# Editing a nanobody against ribosomal protein uL18

The target is the bacterial large ribosomal subunit protein uL18.

Target sequence: MGKINPKESAREKRVKRIRKNISGTPERPRLRVFKSAKHIYCQIIDDVGGNTLAAMSTVDKGMIAADIKGKAEKARQVGLRIAELAKGKGIEKVVFDRGGYIYHGRVKALSDGAREGGLDF

Starting nanobody, numbered sequentially along the chain: QVQLVESGGGLVQPGGRLRLSCAASGFTSSIVLMQWYRQSPGTERELVAAIFLKINVTDYGDSVKGRFTISRDNAKTTVYLEMNSLKPEDTATYYCSADATNGDYWGRGTQVTVSS

Every structure here is predicted, and every verdict on binding is computed from those structures rather than measured.

## 1. D99E

Q: What does a longer acidic side chain do at position 99, in the binder's CDR3?

A: D99E is expected to hurt. D99 forms salt bridges with three target arginines, R19, R30 and R32, whereas the mutant cannot be placed on the target with confidence. The charge is unchanged, so the extra methylene probably fits poorly in this setting. The starting sequence remains the working design.

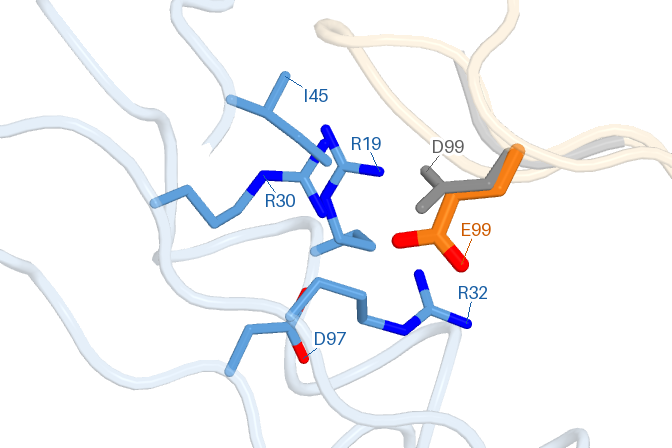
D99E laid onto the earlier design's pose, with the old side chain gray, the new one orange, and target residues including R19, R30 and R32 blue. Dashes in these pictures mark polar contacts in a single prediction; the text follows the consensus of the predictions, so the two can differ.

## 2. D59A

Q: What happens when the aspartate at CDR2 position 59 is trimmed to alanine?

A: D59A is computed to be unfavorable. D59 hydrogen bonds to target S36 and Y41 and also rests against that tyrosine. A methyl group can make neither bond, which may be why the mutant has no reliable binding pose. D59 stays.

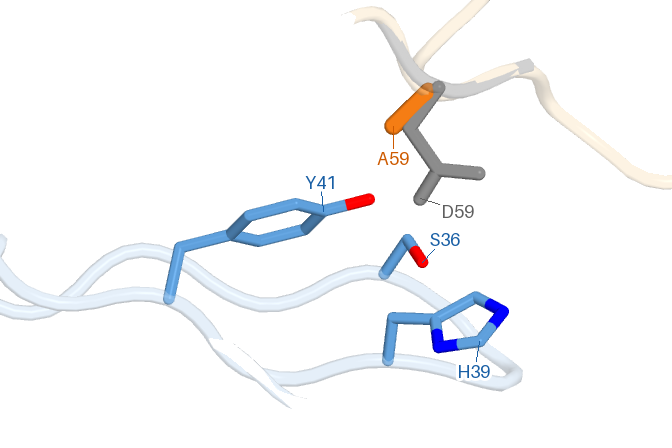
D59A laid onto the earlier design's pose, near target S36, H39 and Y41.

## 3. L33N

Q: How does a polar amide compare with leucine at CDR1 position 33?

A: L33N is expected to help a great deal. L33 lies against target F34, while N33 instead hydrogen bonds to target Q43. The nanobody shifts, bringing its I55 against target T52 and its D104 against target R19. The gain plausibly comes from both the amide pairing and the adjusted fit. L33N enters the working design.

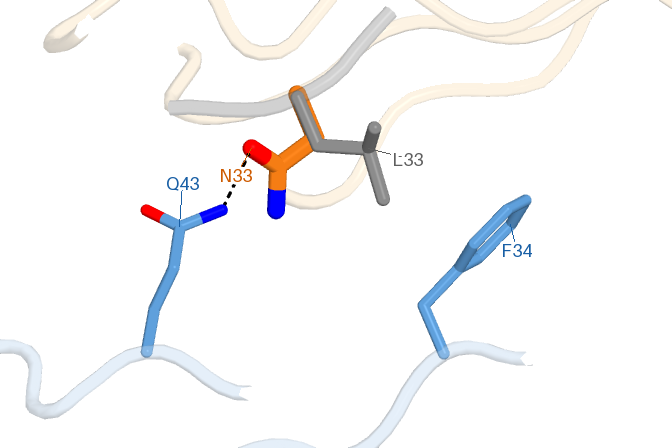
L33N with target F34 and Q43.

## 4. T101W

Q: What does tryptophan do at CDR3 position 101?

A: T101W is computed to be strongly unfavorable. T101 sits against target D47, and its backbone hydrogen bonds to target R19. With tryptophan, the predicted complex becomes uncertain, perhaps because the bulky ring keeps the loop from lying close enough for that bond. The edit is dropped.

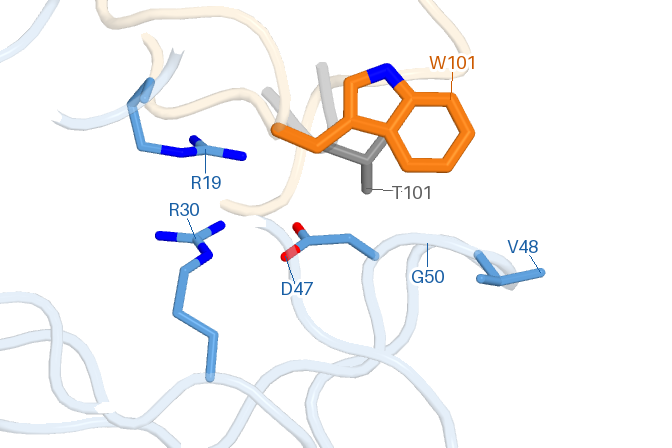
T101W with target R19, R30, D47, V48 and G50.

## 5. D99E

Q: How does glutamate at position 99 fare now that the binder carries N33?

A: This time D99E is expected to help. D99 pairs with target R19, R30 and R32; E99 keeps the last two salt bridges and still lies along R32. The pose shifts again, and the contacts that binder I55 and D104 gained in mutant 3 disappear.

Those losses do not explain an improvement. Still, only L33N separates this mutant from mutant 1, so the preferred acid evidently depends on the rest of the interface. The working design now carries L33N/D99E.

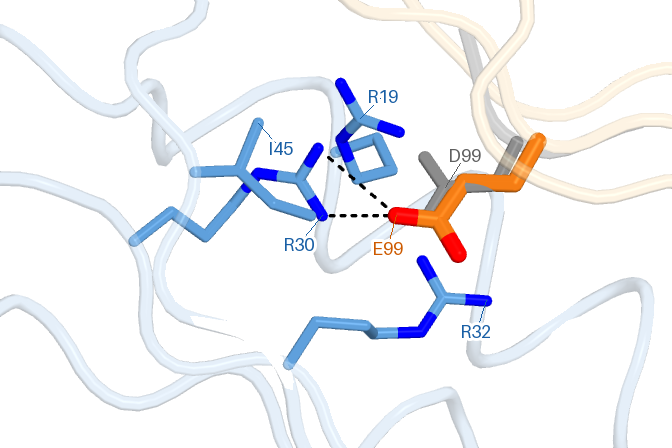
D99E with target R19, R30, R32 and I45.

## 6. T101P

Q: How does proline compare with threonine at CDR3 position 101?

A: T101P is expected to hurt badly. In the working design, T101 touches target D47 and G50 and keeps its backbone bond to target R19. The mutant yields no dependable pose. Proline restricts the backbone, so it may, like tryptophan, disturb how this loop meets the target. T101 is retained.

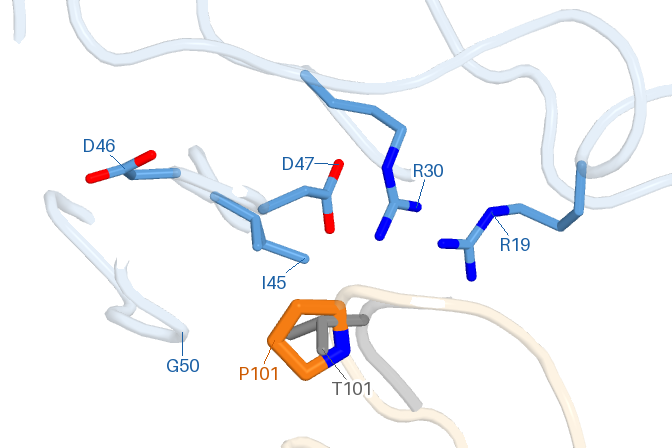
T101P with target residues including R19, D47 and G50.

## 7. V57W

Q: What comes of a large aromatic side chain at CDR2 position 57?

A: V57W is computed to be favorable. Valine only grazes target Y41 and V59, whereas tryptophan settles against both and extends across target A55, M56 and S57. The broad indole appears to cover a surface that valine is too short to reach. The working design becomes L33N/V57W/D99E.

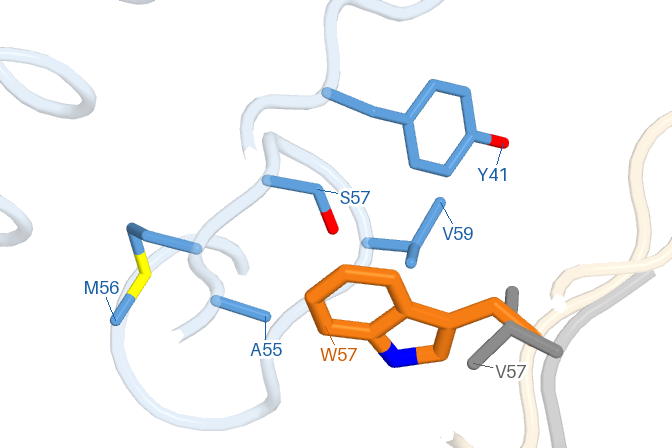
V57W with target Y41, A55, M56, S57 and V59.

## 8. D104F

Q: What if the acid at CDR3 position 104 becomes a hydrophobic ring?

A: The computed effect of D104F is highly unfavorable. Both side chains contact target V15, but only aspartate forms salt bridges with target R19 and R32. Binder E99 picks up bridges to target R19 and R30, which apparently do not compensate. Binder K65 also comes near the like-charged target K38, binder S30 loses its hydrogen bond to target G50, and binder L47 leaves target S36. D104 stays.

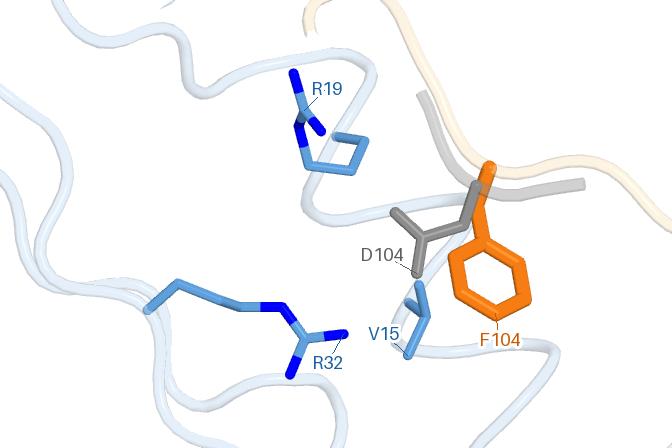
D104F with target V15, R19 and R32.

## 9. Y105Q

Q: What does replacing tyrosine with glutamine do at CDR3 position 105?

A: Y105Q is expected to hurt. Neither residue touches the target consistently, so direct contacts offer no explanation. Elsewhere, binder S30 loses its hold on target G50, and binder L47 comes away from target S36. The tyrosine may support the nanobody's own shape, and it is kept.

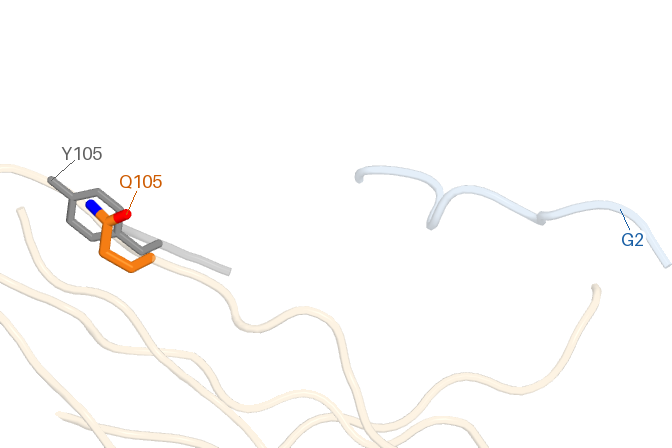
Y105Q with target G2.

## 10. G103V

Q: What happens when the glycine at CDR3 position 103 gains a branched side chain?

A: G103V is computed to be very unfavorable. G103 only brushes target R19, while V103 contacts target K16 and makes a backbone hydrogen bond to R19. The nanobody also moves, gaining contacts with target G50 and R30 through its V32 and E99.

However, binder S30 parts from target G50, binder Y37 loses its hydrogen bond to target R11, and E99 approaches the negatively charged target D97. Glycine probably allows a loop shape that suits the wider interface, and it stays.

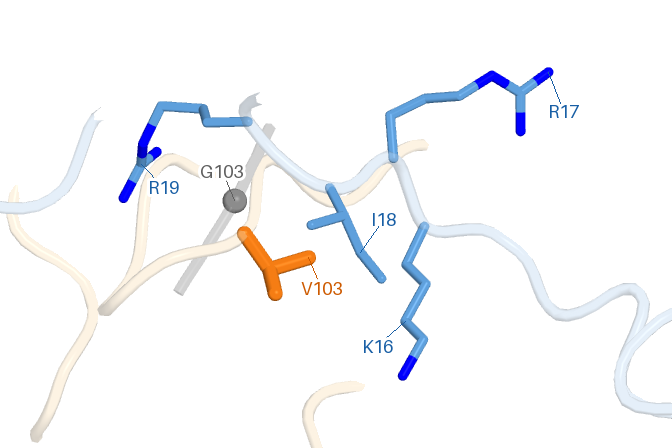
G103V with target K16, R17, I18 and R19.

## 11. S30R

Q: How does a long, positive side chain fare at CDR1 position 30?

A: S30R is computed to be about neutral. S30 touches target G50 and hydrogen bonds to its backbone; the arginine bonds to the backbone of target D47 instead. Binder V32 also loses contact with target I45. One backbone bond seems to stand in for another, and the working design keeps serine.

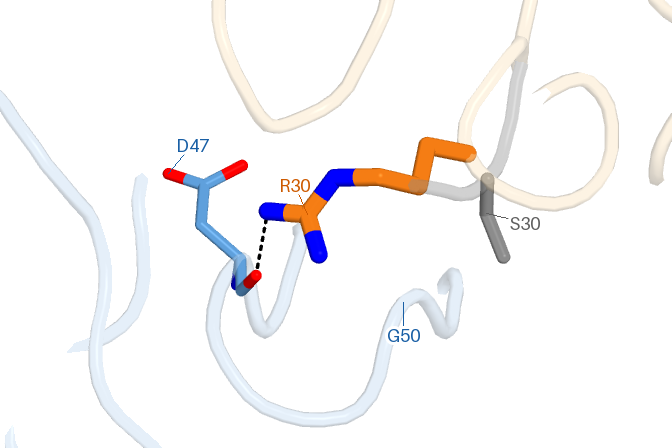
S30R with target D47 and G50.

## 12. V32I

Q: What does one more carbon do at CDR1 position 32?

A: Little change is expected from V32I. Either side chain rests on target I45, although binder T101 slips off target G50 in the mutant. Valine appears sufficient for this hydrophobic contact, and the edit is not carried forward.

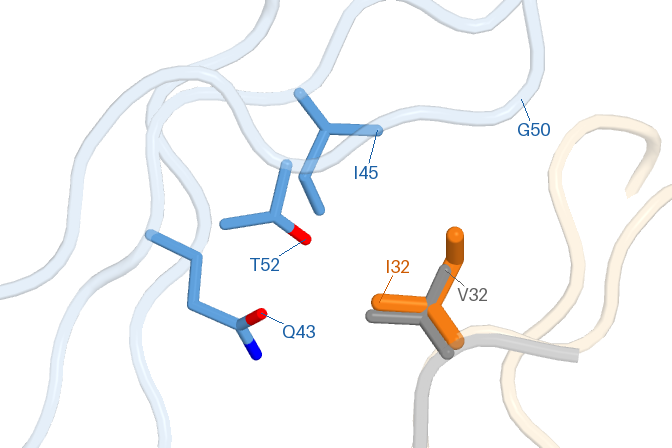
V32I with target Q43, I45, G50 and T52.

## 13. F52W

Q: How does a larger ring compare with phenylalanine at CDR2 position 52?

A: F52W is expected to hurt severely. F52 nestles against two target aromatics, F34 and Y41, and no convincing complex emerges with tryptophan. The space between them may be too tight for a fused ring. F52 remains.

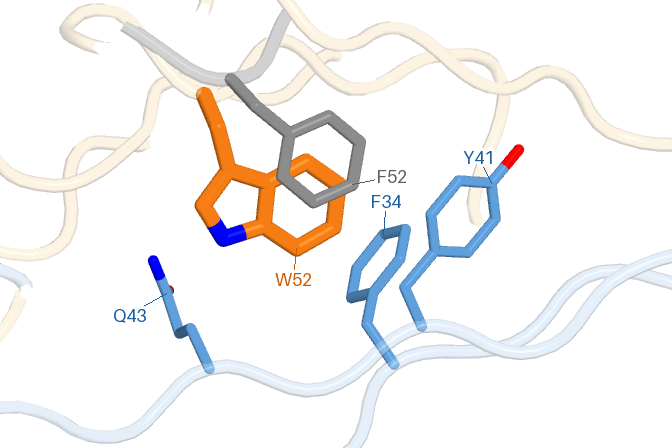
F52W with target F34, Y41 and Q43.

## 14. F52Y

Q: What about tyrosine at the same position?

A: F52Y is also computed to be strongly unfavorable. It adds just a hydroxyl to the ring that meets target F34 and Y41, yet the nanobody's placement becomes unreliable. Both replacements add bulk and a polar group, which suggests a snug, nonpolar site. Phenylalanine is kept again.

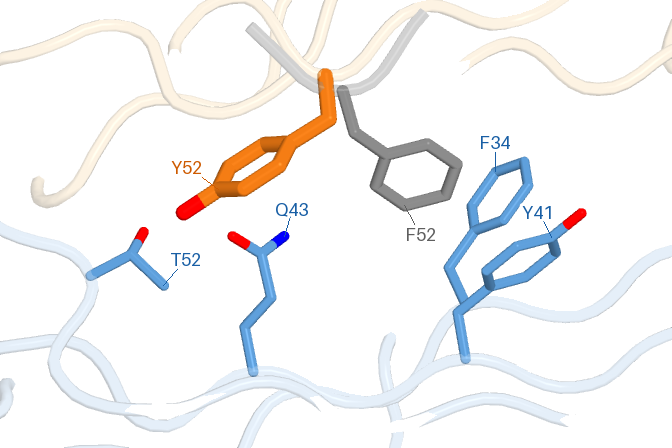
F52Y laid onto the earlier design's pose, near target F34, Y41, Q43 and T52.

## 15. S30T

Q: How does threonine compare with serine at CDR1 position 30?

A: S30T is expected to make little difference. Threonine still touches target G50 but lacks serine's hydrogen bond to that backbone. Binder V32 and T101 also lose contact with target I45 and G50, respectively. The serine's bond therefore looks dispensable, although the working design is left as it is.

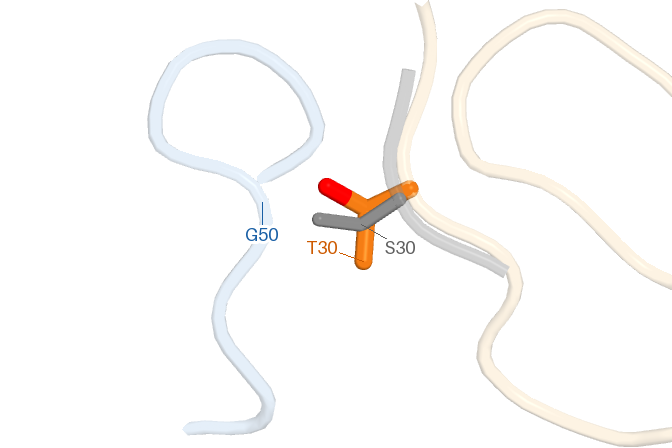
S30T with target G50.

## 16. A50Q

Q: What does glutamine do in place of alanine at CDR2 position 50?

A: A50Q is expected to hurt greatly. The alanine's methyl group sits against target F34, and the mutant finds no well-defined pose. A longer, polar side chain probably crowds this close hydrophobic contact. Alanine stays.

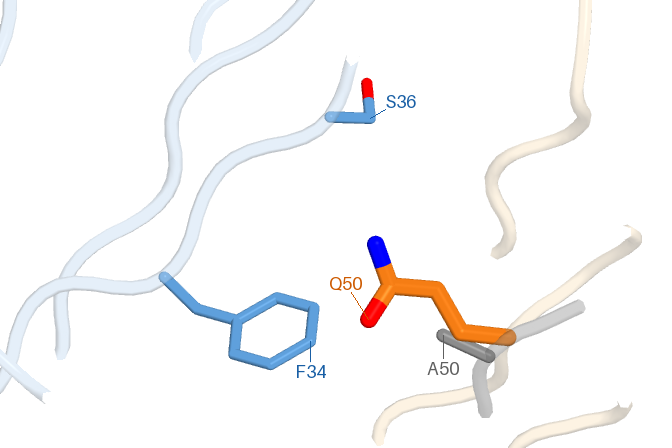
A50Q with target F34 and S36.

## 17. W57H

Q: How does histidine compare with tryptophan at CDR2 position 57?

A: W57H is computed to be highly unfavorable. W57 spans target Y41, A55, M56, S57 and V59, while the histidine mutant cannot be positioned reliably. Since valine also does less well here, a large hydrophobic surface seems to matter more than simply having a ring. W57 is retained.

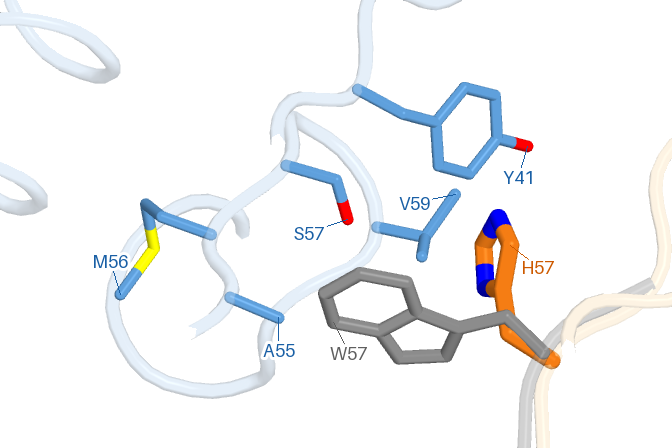
W57H laid onto the earlier design's pose, near target Y41, A55, M56, S57 and V59.

## 18. E99N

Q: What happens with a neutral amide at CDR3 position 99?

A: E99N is expected to hurt a lot. In the working design, E99 lies against target R32 and forms a salt bridge with it. Asparagine is shorter and uncharged, and it gives no trustworthy pose. Losing the charge is a likely cause, though lost reach may contribute. E99 stays.

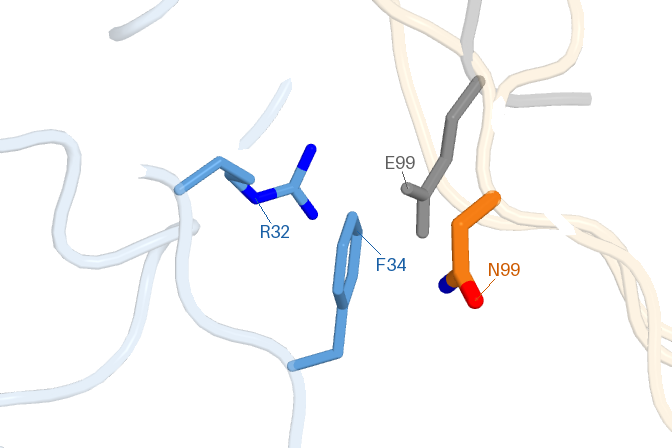
E99N with target R32 and F34.

## What this target wants from a binder

The best design overall is L33N/V57W/D99E, from mutant 7. It is computed to be far more favorable than the start, and its interface is predicted with confidence.

Final sequence: QVQLVESGGGLVQPGGRLRLSCAASGFTSSIVNMQWYRQSPGTERELVAAIFLKINWTDYGDSVKGRFTISRDNAKTTVYLEMNSLKPEDTATYYCSAEATNGDYWGRGTQVTVSS

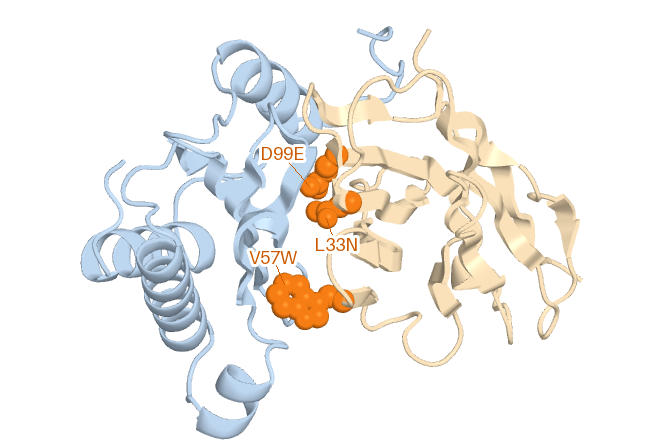
The whole final complex, with the target pale blue, the binder pale orange, and the side chains changed by L33N/V57W/D99E as orange spheres.

Around target F34 and Y41, the predictions favor closely matched hydrophobic shapes on the binder: a small alanine at 50, phenylalanine at 52 and a broad tryptophan at 57. Beside these they favor polar partners, with binder N33 bonding to target Q43 and binder D59 to target S36 and Y41.

Facing the target's arginines, the predictions favor acids at binder positions 99 and 104. Glutamate is preferred at 99 once N33 is present, so an edit can be worth retrying after the pose moves. CDR3 also fares best with T101, whose backbone bonds to target R19, and with G103 and Y105, which may support the loop's shape. Binder positions 30 and 32 tolerate the substitutions tried, without gain.

The predictions argue against adding bulk or polarity at binder 50 and 52, shrinking 57, removing the acids at 59, 99 or 104, and putting bulky or rigid residues at 101 and 103.